The target is the bacterial ribosome-associated toxin RatA, of the RatAB toxin-antitoxin module.

Target sequence: MTEIHRSAQVPYGAAQMYALVTDVASYPQFLPWCDNVEVLQESDAEVQARVSLAVGKLHQHFTTRNRLQPYDSVVMELVEGPFKHLTGFWKFQPLDAGCHVSLDMRFEFKNTLTRLALGGPFNKFANTLMDAFIQRAHDMYG

Starting minibinder sequence: SIDKEFVRFFKAALKYMEENGIDIDDYQVTALQTSNEFEDAGGDVELKKRIFARAKKAIRKLMQ

All structures here are computed, and every effect on binding is predicted from them rather than measured.

Problem: Could S35Y boost the binder's affinity for the target?

Solution: No, it is predicted to reduce binding. Ser35, on the binder's second helix, hydrogen-bonds to the target's Asn111 and Thr114 and rests against Leu113. With tyrosine there, the binder cannot be placed reliably on the target. The large ring probably does not fit where the small serine does. The starting design remains the running best.

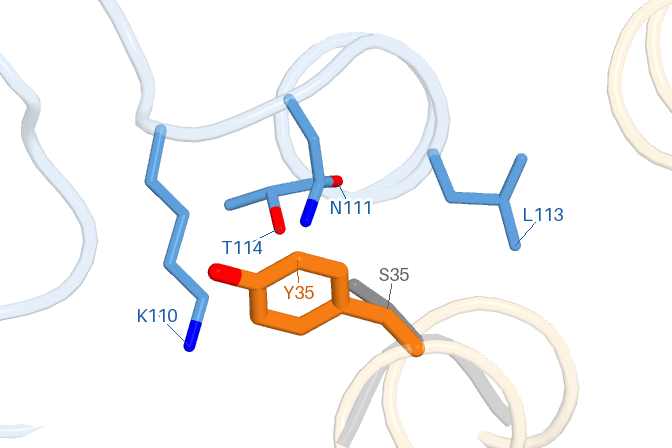
S35Y laid onto the earlier design's pose, with the old side chain in gray, the new one in orange, and target residues Lys110, Asn111, Leu113 and Thr114 in blue. In every panel, a dashed line is a polar contact in that particular model; some don't hold up in repeat predictions, and the text doesn't count them.

Problem: Can S35E be regarded as beneficial for engaging the target?

Solution: No, it is predicted to be inconsequential. The binder's Glu35 keeps the hydrogen bond to target Asn111 and the contact with Leu113. It loses the bond to Thr114 but packs against Asn111, which may compensate. Serine stays.

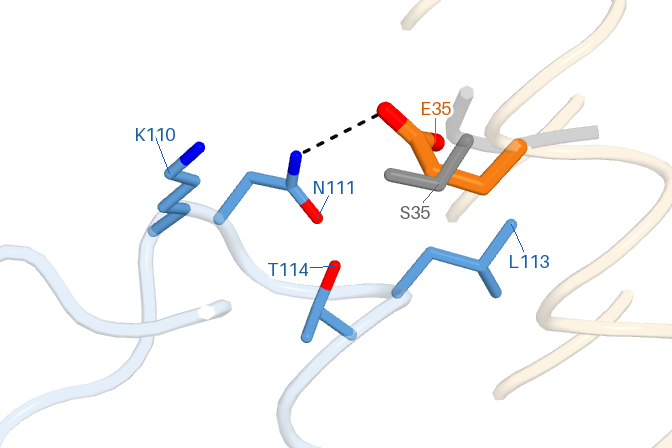
S35E beside target residues Lys110, Asn111, Leu113 and Thr114.

Problem: Quick sanity check on V29D: gain, loss, or wash?

Solution: A large predicted loss. Val29, on the binder's second helix, lies against Lys57 in a target loop, and the variant has no dependable bound position. An acid near a lysine may look attractive, but the binder's Asp26 already pairs with that charge. Valine probably covers the lysine's hydrocarbon stem, a job that suits aspartate poorly.

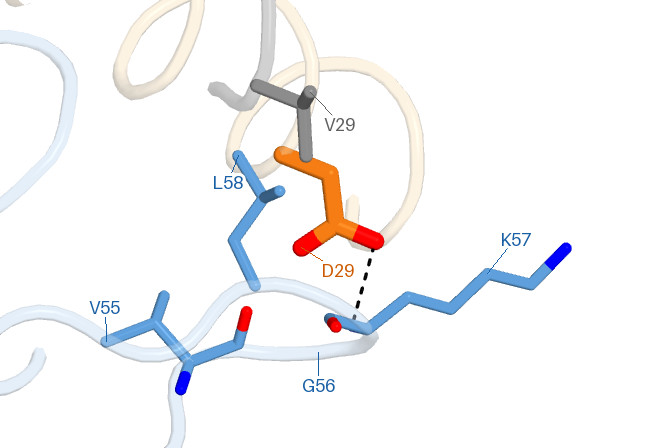
V29D with target residues Val55, Gly56, Lys57 and Leu58.

Problem: Could A31K strengthen the binder's hold on the target?

Solution: No, binding is expected to fall sharply. The binder's Ala31, on the second helix, only grazes target Leu113 and Ala117, and with lysine no convincing complex emerges. Light contact need not mean spare room: a long, charged side chain probably crowds this nonpolar face of the target helix.

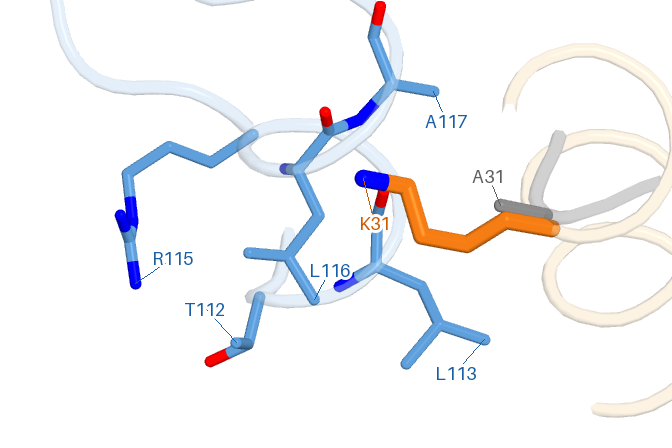
A31K laid onto the earlier design's pose, near target residues Leu113, Arg115, Leu116 and Ala117.

Problem: Can S35I be considered beneficial for binding?

Solution: No, it is predicted to be highly detrimental. Isoleucine's side chain cannot make the hydrogen bonds that binder Ser35 offers target Asn111 and Thr114, and the variant's placement is uncertain. Taken with the tyrosine and glutamate results, this suggests that the site takes a polar side chain that is either small or flexible.

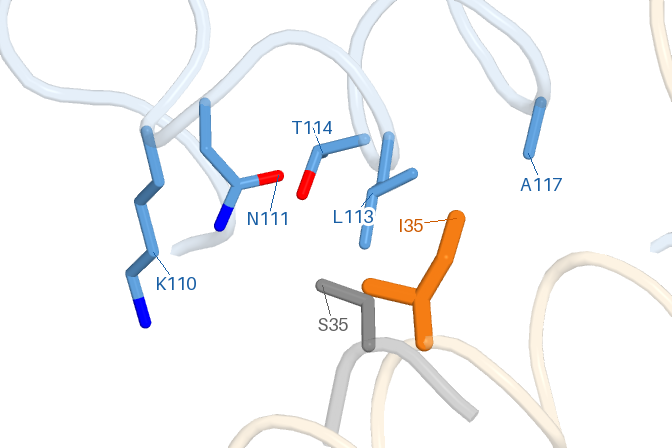
S35I among target residues Asn111, Leu113, Thr114 and Ala117.

Problem: Quick check on V29W: gain, loss, or wash?

Solution: A predicted loss. Where binder Val29 sits against target Lys57, tryptophan gives no trustworthy arrangement from which to read contacts. It does less harm than aspartate, perhaps because it is still largely nonpolar, but it seems too bulky. The running best is still the starting design.

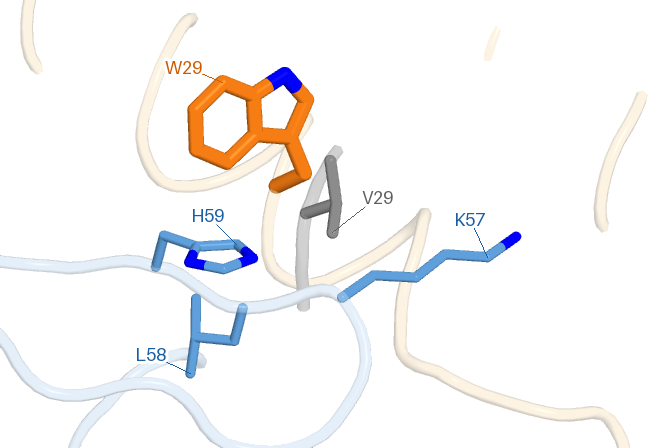
V29W next to target residues Lys57, Leu58 and His59.

Problem: Could Q28R boost affinity for the target?

Solution: Yes, it is predicted to boost binding. Gln28, on the binder's second helix, touches target Leu58 and Ala117 and hydrogen-bonds to the Ala117 backbone. Arginine keeps all of this and also reaches Pro121. That reach may outweigh the contacts that binder Leu32 loses with target Thr114 and Ala117. Q28R is carried forward.

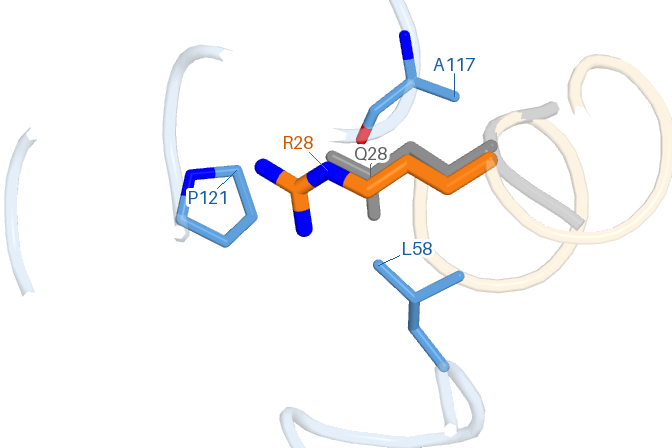
Q28R with target residues Leu58, Ala117 and Pro121.

Problem: Can Y27F be regarded as helpful for engaging the target?

Solution: No, its computed effect is negligible. Tyr27, on the binder's second helix, just brushes target Leu116, and phenylalanine does the same, so the hydroxyl appears to add little. Binder Ala31 loses its packing against target Leu113 at no evident cost. The swap is not kept.

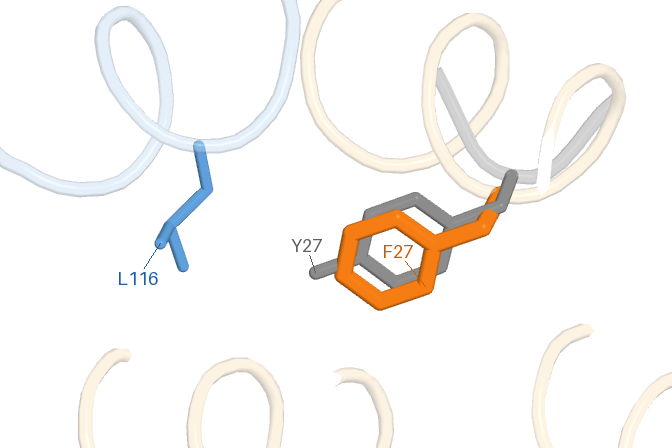
Y27F beside target residue Leu116.

Problem: Is D25E a gain, a loss, or a wash?

Solution: A predicted wash. In the running best, Asp25, near the start of the second helix, lies against target Gly56 and Lys57. The longer glutamate keeps both contacts and adds a hydrogen bond to the Lys57 backbone, but binder Asp26 stops packing against that lysine. The changes may cancel, and aspartate stays.

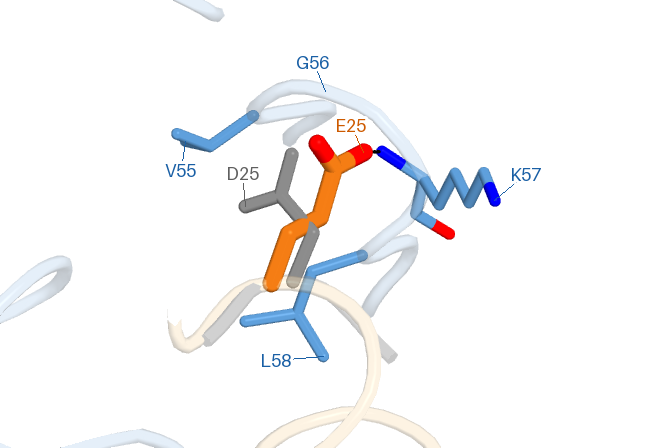
D25E with target residues Val55, Gly56, Lys57 and Leu58.

Problem: Could V7T tighten binding to the target?

Solution: No, predicted binding stays level. Val7, on the binder's first helix, contacts target Thr112, while threonine touches both Thr112 and Leu113. The two side chains have nearly the same branched shape, which probably makes them interchangeable here. Valine is retained.

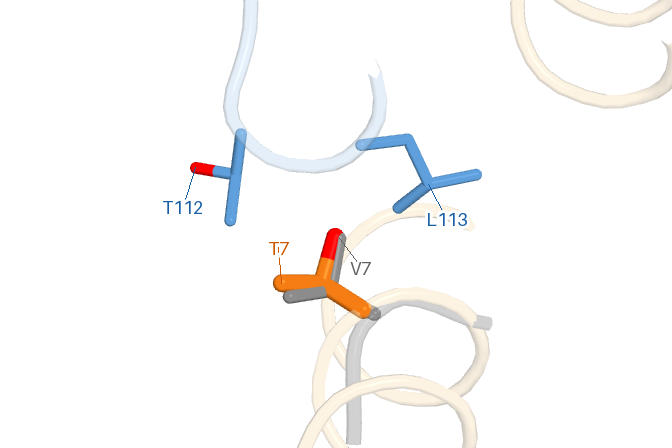
V7T near target residues Thr112 and Leu113.

Problem: Can N36D be regarded as beneficial for engaging the target?

Solution: Yes, it is predicted to be beneficial. Asn36, on the binder's second helix, hydrogen-bonds to Lys110 in a target loop. Aspartate, similar in size but negatively charged, makes a salt bridge instead, the likely source of the gain. Binder Leu32 also picks up target Gln60 and regains Thr114 and Ala117. The running best now carries Q28R/N36D.

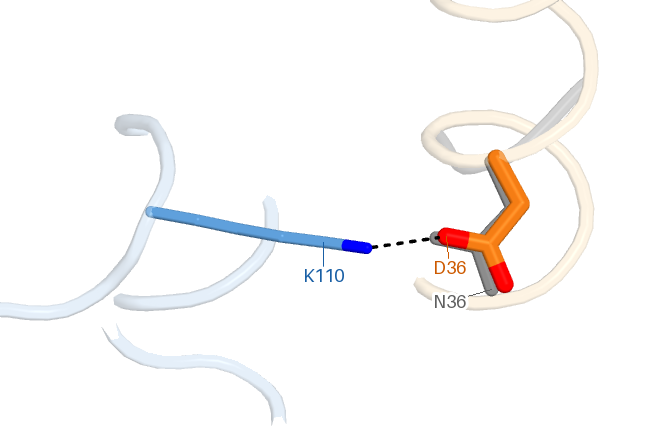
N36D with target residue Lys110.

Problem: Quick sanity check on R28L: gain, loss, or wash?

Solution: A heavy loss, by prediction. Binder Arg28 lies across target Leu58, Ala117 and Pro121 and donates a hydrogen bond to the Ala117 backbone. Although these neighbours are nonpolar, the leucine variant settles into no reliable binding mode. Leucine may lack the reach and the polar tip that both glutamine and arginine provide.

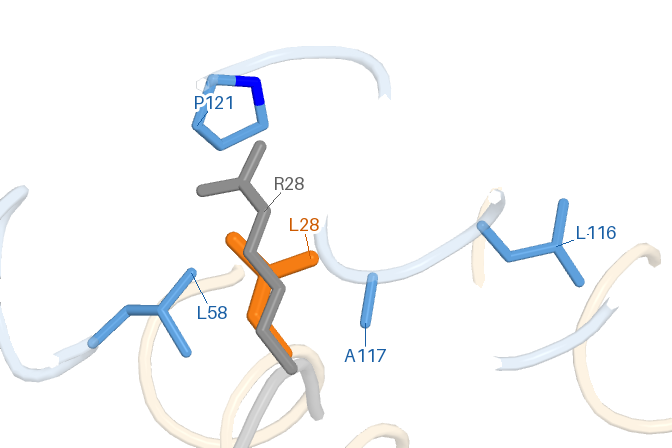
R28L among target residues Leu58, Leu116, Ala117 and Pro121.

Problem: Could Y27F boost affinity now that N36D is in place?

Solution: No, binding is again expected to stay level. Binder Tyr27 has only a glancing contact with target Leu116, and phenylalanine this time makes no consistent contact at all. The position seems peripheral in both settings, and tyrosine stays.

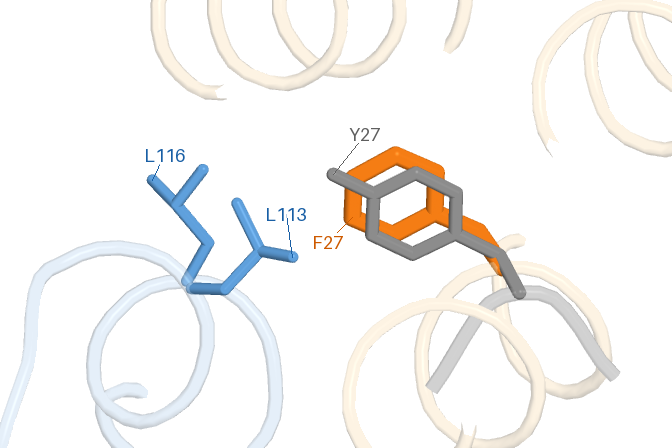
Y27F with target residues Leu113 and Leu116.

Problem: Can F6A be considered beneficial for binding?

Solution: Yes, the predicted benefit is large. Phe6, on the binder's first helix, presses against target Leu113, which alanine hardly reaches. However, binder Val7 and Thr34 now pack against that leucine, and Asp25 gains a hydrogen bond to the target's Lys57 backbone. In exchange, binder Leu14 and Ala31 lose their packing against target Leu116 and Leu113 respectively, and Arg28 loses its bond to the Ala117 backbone. Removing the ring plausibly lets the binder seat itself better. The running best becomes F6A/Q28R/N36D.

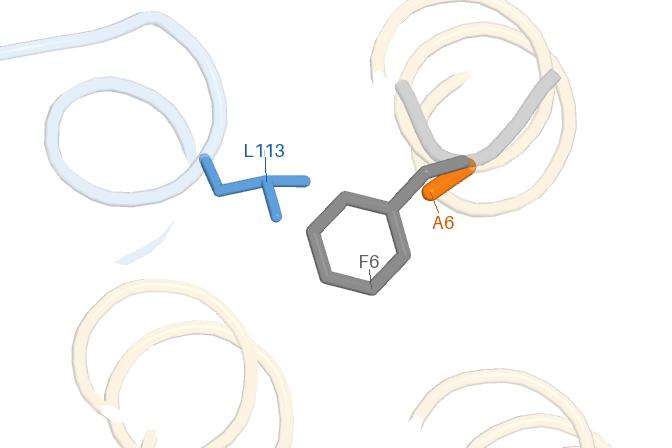
F6A beside target residue Leu113.

Problem: Quick check on R28Q: gain, loss, or wash?

Solution: A computed wash. Returning binder position 28 to glutamine gives up target Pro121, keeps Leu58 and Ala117, and restores the hydrogen bond to the Ala117 backbone. Binder Leu32 gains target Thr114 and Ala117, while binder Asp25 loses its contact with Gly56 and its bond to the Lys57 backbone. Arginine's earlier advantage thus seems to depend on the rest of the design. The running best keeps Arg28.

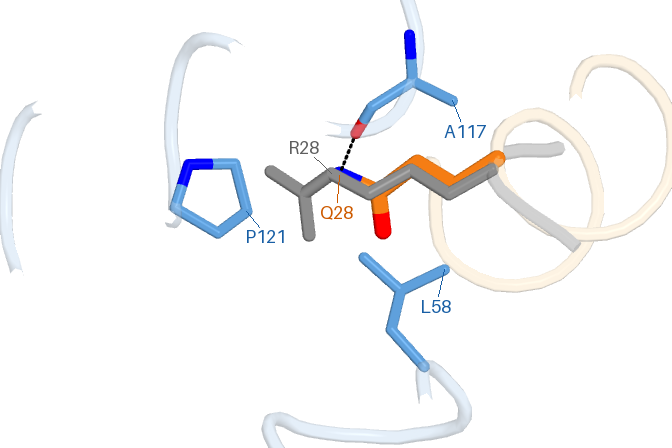
R28Q with target residues Leu58, Ala117 and Pro121.

Problem: Could K11V boost the binder's affinity for the target?

Solution: No, modelled binding stays about the same. Lys11, on the binder's first helix, leans on target Leu116 and sits near the like charge of Arg115. Valine keeps the Leu116 contact and removes the charge, so any repulsion was probably mild. The swap is not adopted.

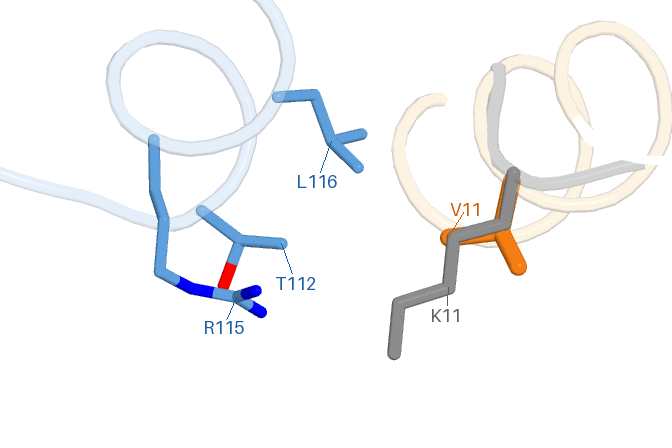
K11V near target residues Thr112, Arg115 and Leu116.

The best design overall carries F6A/Q28R/N36D. It is predicted to bind far better than the start, and its interface is modelled with confidence.

Final sequence: SIDKEAVRFFKAALKYMEENGIDIDDYRVTALQTSDEFEDAGGDVELKKRIFARAKKAIRKLMQ

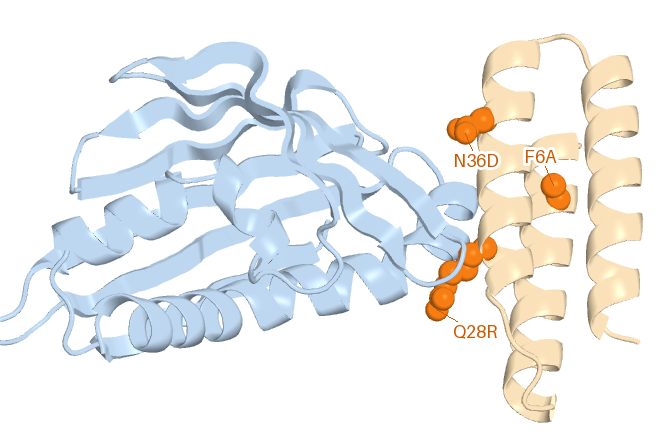
The whole final complex, with the target in pale blue, the binder in pale orange and the side chains changed by F6A/Q28R/N36D as orange spheres.

The predictions favor a binder that covers the target's helical patch around Leu113 with well-fitted side chains and offers acids to two loop lysines. Binder Val7, Phe10, Thr34 and Ser35 surround target Leu113, and the design fares much better with alanine than phenylalanine at position 6. Binder Lys11 covers target Leu116, and Leu32 meets Gln60 and Leu118. Among the binder's acids, Asp36 and Glu39 pair with target Lys110, Asp26 pairs with Lys57, and Asp25 bonds to the Lys57 backbone.

On the binder's second helix, the predictions also favor a long side chain with a polar tip at 28 (arginine or glutamine), a compact nonpolar one at 29, a small one at 31, and a small or flexible hydrogen-bonding one at 35. They disfavor leucine at 28, aspartate or tryptophan at 29, lysine at 31, and tyrosine or isoleucine at 35. The swaps tried at 7, 11, 25 and 27 make little predicted difference.